# Shaping a minibinder for an IS200-like transposase

The target is a transposase IS200-like domain-containing protein from Bacteroidota, or possibly one domain of it.

Target sequence: MGHKYAITDKAGVYFITFATVGWIDVFTRKHYRDLLVDNLRYCQQHKGLIIYSWCIMSNHVHLVAAAKEQNLSDILRDFKSYTAKLLFTALQQAGESRKEWMLPLFREAGKDNSNNTAFQFWQQDNHYKEVYSEAFAFQKFNYIHHNPVEAGLVDKAEDYPYSSARDHYYGKCCGLLEVKFWDEYGSGSEDATMKINRPQPGG

Its site combines a helical stretch, from Ser97 to Asp112, with neighbouring segments around Gly22 to Arg29 and Gln123 to His127. The binder is an 80-residue miniprotein.

Starting sequence: QELTFFERQFKTSARYLKVLAPILREKIRDPEDWRELQRIIRAGEAGRFMERFKLAQRLAFRVLYKRDEDPNYLNRPKPQ

Nothing here is measured: structures and effects on binding are all predicted by a model. Each design is made from the best one so far, called the template, and compared with it. Mutations always belong to the binder.

## Binder helix 1 and the C-terminal loop

What does Leu20Tyr + Tyr73Gln do to the starting design?

Prediction: The design is less likely to bind, by the model. Position 20 lies in helix 1 and position 73 in a loop. Neither this binder nor the start is placed reliably on the target, so contacts cannot explain the result.

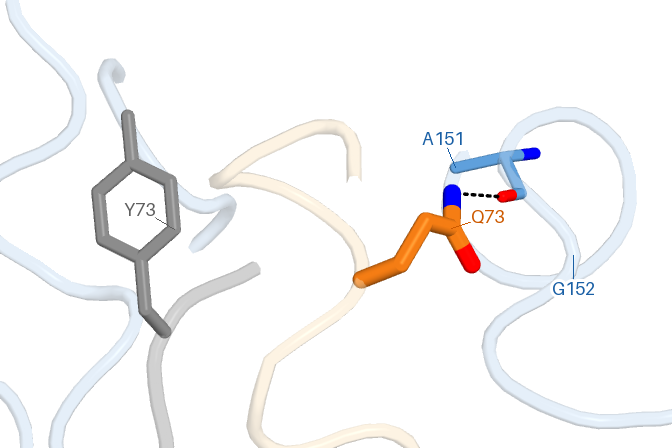
Tyr73Gln near target Ala151 and Gly152, with the old binder overlaid on the new pose, the old side chain gray, the new one orange and target residues blue. Dashes in these pictures mark polar contacts in a single prediction; the text counts only contacts that most of the models share.

How does Ile23Leu fare?

Prediction: It comes out behind. This helix 1 mutation only moves a branch in a hydrophobic side chain, and with the binding arrangement uncertain, the cause stays open.

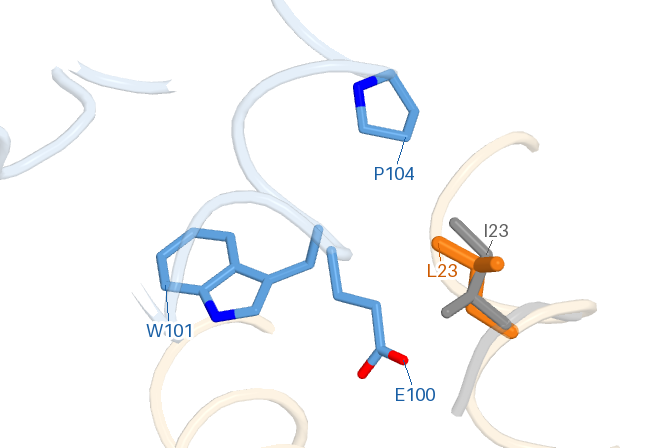
Ile23Leu beside target Glu100, Trp101 and Pro104.

What follows from Gln9Arg + Asp70Glu?

Prediction: The design is about level with the template, which stays in place. Helix 1 gains a positive charge and an acidic loop residue lengthens, but the model still finds no convincing placement.

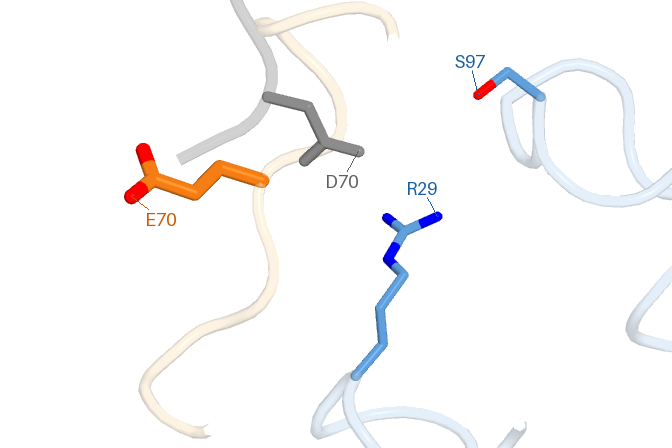
Asp70Glu near target Arg29 and Ser97.

What is the effect of Asn75Thr?

Prediction: The design is about as likely to bind as before, by the model, and is not kept. One small polar loop residue replaces another, and the binder's position remains unresolved.

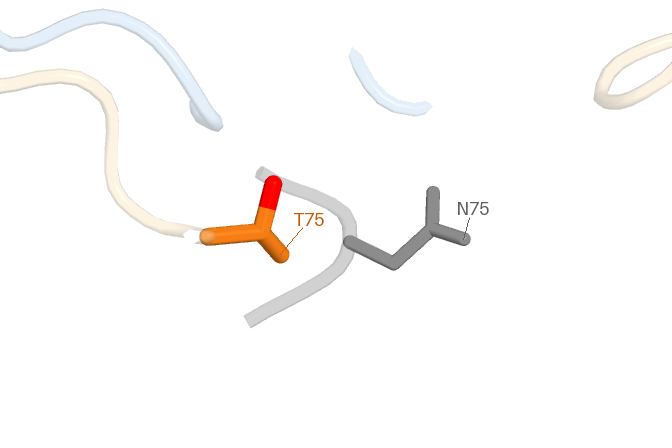
Asn75Thr, with the old binder overlaid on the new pose and no target residue near enough to draw.

## Binder helix 3 and the surface around target Trp101

What happens with Leu64Lys?

Prediction: It comes out behind, so the start remains the template. A flexible, charged side chain replaces a hydrophobic one in helix 3, with no dependable contacts to interpret.

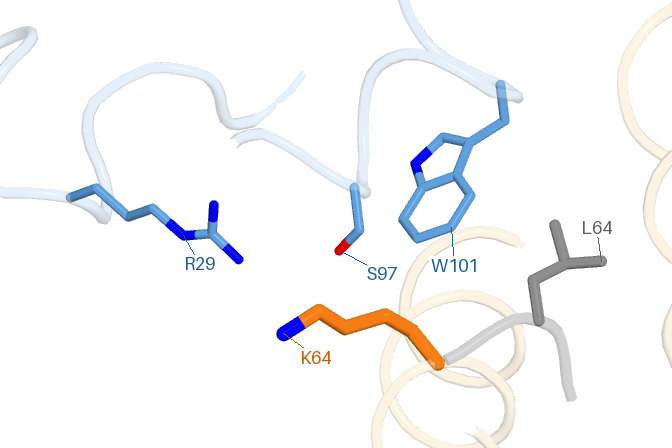
Leu64Lys near target Arg29, Ser97 and Trp101, with the old binder overlaid on the new pose.

What happens with Leu64Trp?

Prediction: The design is far more likely to bind, by the model, and becomes the template. Where the leucine version has no reliable placement, Trp64 rests against target Ser97, Glu100 and Trp101, hydrogen bonding to the Ser97 backbone and to Glu100. Tryptophan combines a broad aromatic face with a hydrogen-bond donor, which plausibly suits this partly aromatic, partly polar patch.

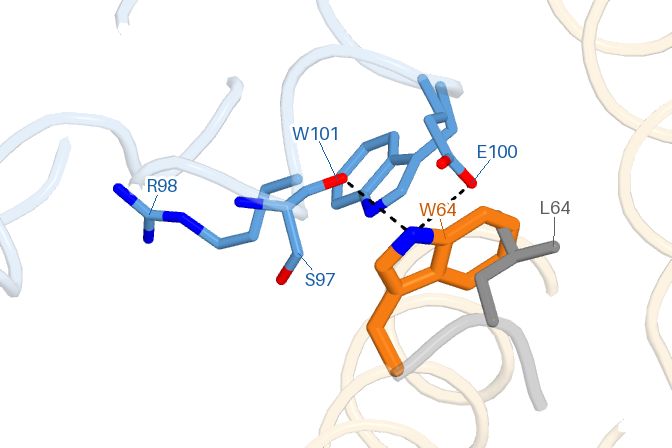
Leu64Trp among target Ser97, Arg98, Glu100 and Trp101.

How does Gln57Tyr + Trp64Phe compare?

Prediction: It comes out far behind. In helix 3, Gln57 touches target Ile24 and hydrogen bonds to the Gly22 backbone; Tyr57 bonds to the Asp25 backbone instead and lies against Ile24, Asp25 and Trp101. Phe64 still meets target Glu100 and Trp101 but lacks tryptophan's hydrogen bonds. Binder Lys27 gains a salt bridge to target Glu100, while binder Asp68 loses its bridge to target Arg29. The missing bonds at position 64 may contribute, but the pair hides each mutation's share.

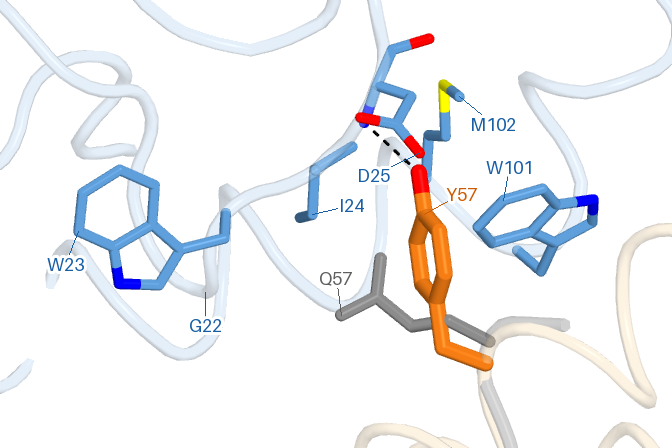
Gln57Tyr beside target Gly22 to Asp25, Trp101 and Met102.

## Binder helices 1 and 3 across the site

Where does Arg15Lys + Val19Met leave the design?

Prediction: It is less likely to bind, by the model. In helix 1, Lys15 preserves the salt bridges to target Glu108 and Asp112 but loses arginine's hydrogen bond to the Glu108 backbone. Met19, like valine, touches target Pro104, Leu105 and Glu108. Arginine's branched tip may offer more than charge, though the longer methionine or contact shifts elsewhere could also be responsible.

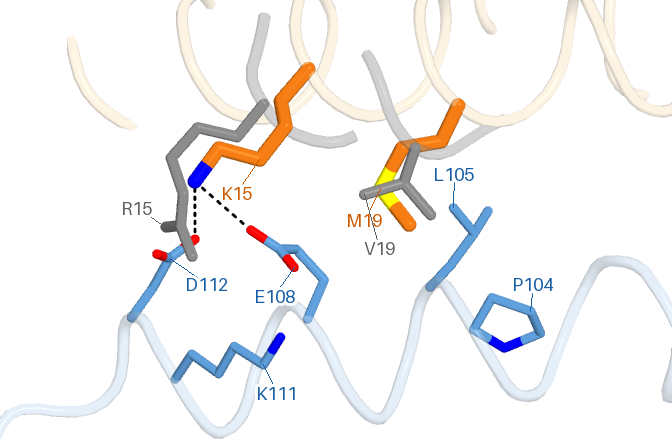
Arg15Lys + Val19Met facing target Pro104, Leu105, Glu108, Lys111 and Asp112.

What comes of Phe5Ser + Phe53Glu?

Prediction: The pair comes out behind. Phe5, in helix 1, only grazes target Asp125 and His127, and serine makes no lasting contact. Phe53, in helix 3, sits against target Gly22 and Leu105, which glutamate scarcely reaches. A charge probably suits that nonpolar spot poorly, although neither mutation is tested alone.

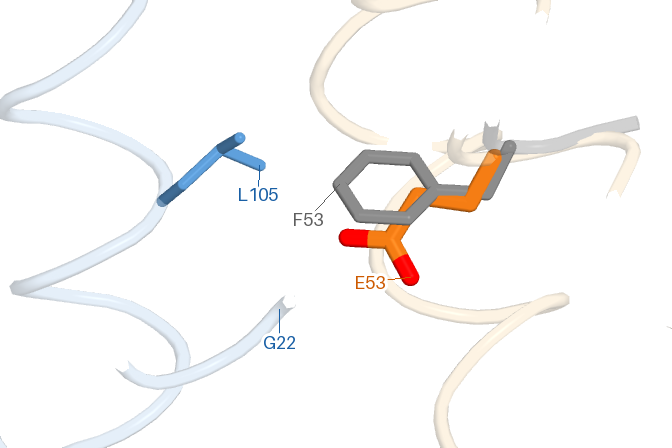
Phe53Glu next to target Gly22 and Leu105.

What comes of Phe5Tyr + Phe10Gln?

Prediction: The pair comes out ahead and joins Trp64 in the template. Tyr5 turns a glancing touch into packing against target Asp125 and His127, and hydrogen bonds to target Trp23 and Gln123. Position 10, also in helix 1, has no persistent target contact before or after, and binder Trp64 loses its bond to target Glu100. The tyrosine hydroxyl is a plausible cause of the gain, but this design cannot separate the mutations.

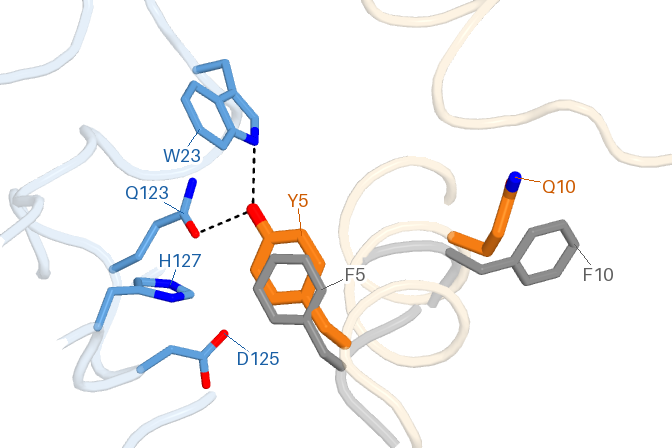
Phe5Tyr + Phe10Gln with target Trp23, Gln123, Asp125 and His127.

How does Leu3Pro fare?

Prediction: It comes out about even and is not carried forward. Neither residue keeps in touch with the target from this loop position, which may explain the indifference.

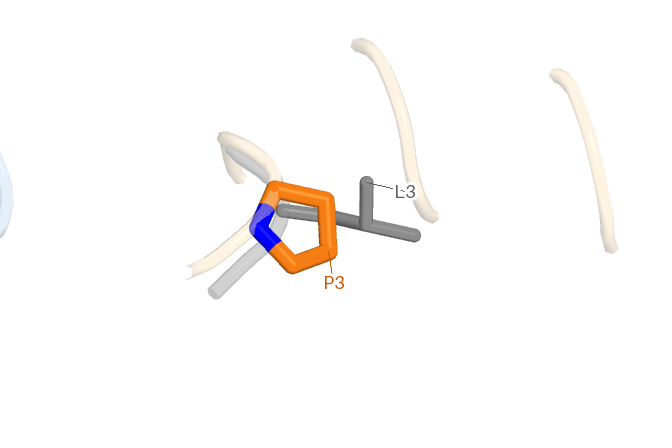
Leu3Pro, with no target residue near enough to draw.

What does Tyr16Asp + Ala60Leu do?

Prediction: By the model, the design is far less likely to bind. Tyr16, in helix 1, covers target Gly22, Leu105, Glu108 and Ala109, whereas aspartate reaches only Leu105. Position 60, in helix 3, meets target Trp101 either way. Binder Tyr5 and Arg15 also lose their hydrogen bonds to target Gln123 and the Glu108 backbone, respectively. Aspartate may be repelled by Glu108, leucine may crowd Trp101, or both.

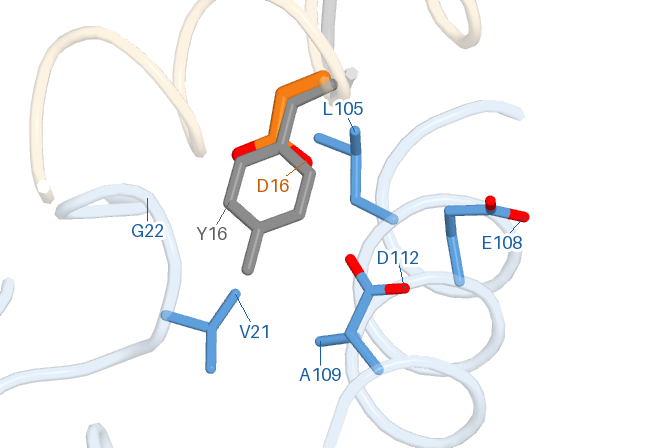
Tyr16Asp among target Val21, Gly22, Leu105, Glu108, Ala109 and Asp112.

What is the effect of Phe61Tyr + Trp64Tyr?

Prediction: This helix 3 pair comes out behind. Tyr61 retains target Asp25 and Trp101 and adds a hydrogen bond to the Asp25 backbone, but gives up Arg98 and Met102. Tyr64 stays against target Glu100 and Trp101 but no longer packs against Ser97, bonding to it through the binder's backbone. The binder shifts, gaining loop contacts while its Arg67 loses a salt bridge to target Glu100. The new contacts apparently fail to replace the lost packing.

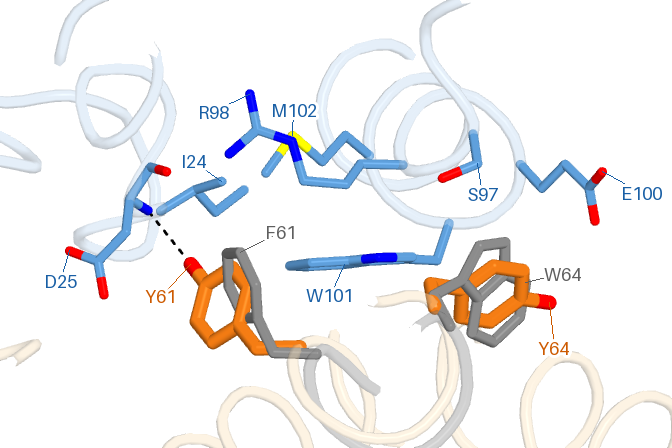
Phe61Tyr + Trp64Tyr near target Asp25, Ser97, Arg98, Glu100, Trp101 and Met102.

How does Tyr16Leu compare?

Prediction: The design is more likely to bind, by the model, and becomes the template. Leu16 keeps target Leu105 and Glu108 while releasing Gly22 and Ala109. Binder Gln57 trades its hydrogen bond to the target's Gly22 backbone for bonds to the Trp23 and Asp25 backbone. A smaller side chain may let this target loop settle against helix 3, while leucine, unlike aspartate, remains a nonpolar partner for Leu105.

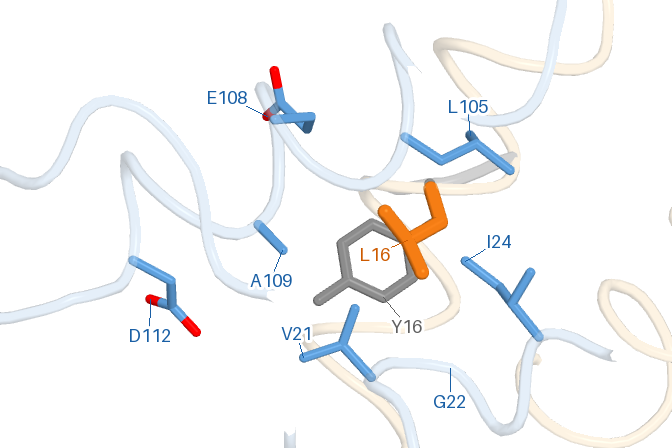
Tyr16Leu among target Gly22, Ile24, Leu105, Glu108, Ala109 and Asp112.

## The patches around target Gln123 and Ser97

What follows from Tyr5Phe?

Prediction: It comes out behind. Phe5 still lies against target Asp125 and His127 but cannot make tyrosine's hydrogen bond to Gln123. Contacts gained elsewhere, including a bond from binder Gln9 to target Trp23, do not compensate. With binder Gln10 unchanged, this design isolates the hydroxyl and supports its role in the earlier gain.

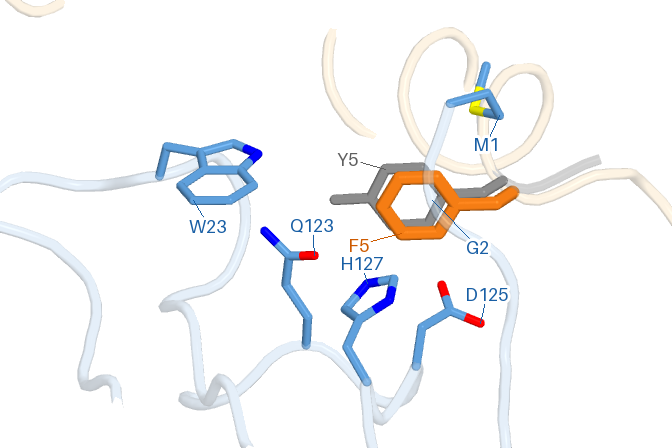
Tyr5Phe beside target Trp23, Gln123, Asp125 and His127.

What does Trp64Phe do on its own?

Prediction: The design is less likely to bind, by the model. Phe64 keeps target Glu100 and Trp101 and bonds to Ser97 through the binder's backbone, but loses tryptophan's packing on Ser97 and its bond to that residue's backbone. The salt bridge from binder Arg67 to target Glu100 also disappears, while the binder's loop gains contacts. Aromatic character alone seems insufficient here; tryptophan's size and ring NH probably both help.

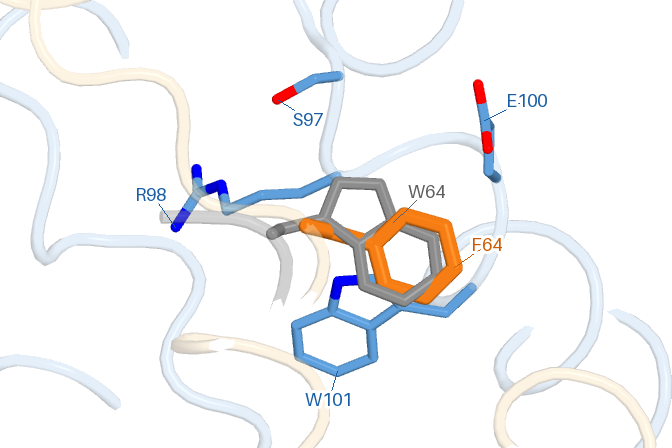
Trp64Phe among target Ser97, Arg98, Glu100 and Trp101.

## The whole interface

The best design carries Phe5Tyr + Phe10Gln + Tyr16Leu + Leu64Trp. It comes out far ahead of the start in the prediction, with a confidently modelled interface.

Final sequence: QELTYFERQQKTSARLLKVLAPILREKIRDPEDWRELQRIIRAGEAGRFMERFKLAQRLAFRVWYKRDEDPNYLNRPKPQ

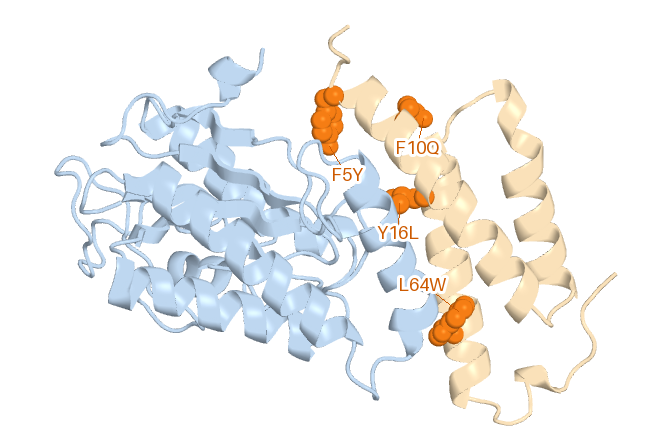
The final complex, with the target pale blue, the binder pale orange and side chains that differ from the start as orange spheres.

The predictions favor a hydrophobic surface wrapped around target Trp101, Pro104 and Leu105. The clearest preference is tryptophan at binder position 64, followed by single-mutation support for leucine at 16 and for tyrosine at 5, whose hydroxyl reaches target Gln123. Binder Val19, Leu20, Ile23, Phe53, Ala60 and Phe61 complete the packing, though most are varied only in pairs.

Around that surface, the predictions favor matched polar partners: binder Gln57 for the target's loop backbone, and binder Arg15 for target Glu108 and Asp112. Binder Arg8 and Arg67, never mutated, pair with target Asp125 and Glu100, respectively.

The predictions disfavor replacing Trp64 with a smaller ring or lysine, and removing the hydroxyl of Tyr5. On the weaker evidence of paired mutations, they also argue against acidic side chains at binder positions 16 and 53, beside target Leu105.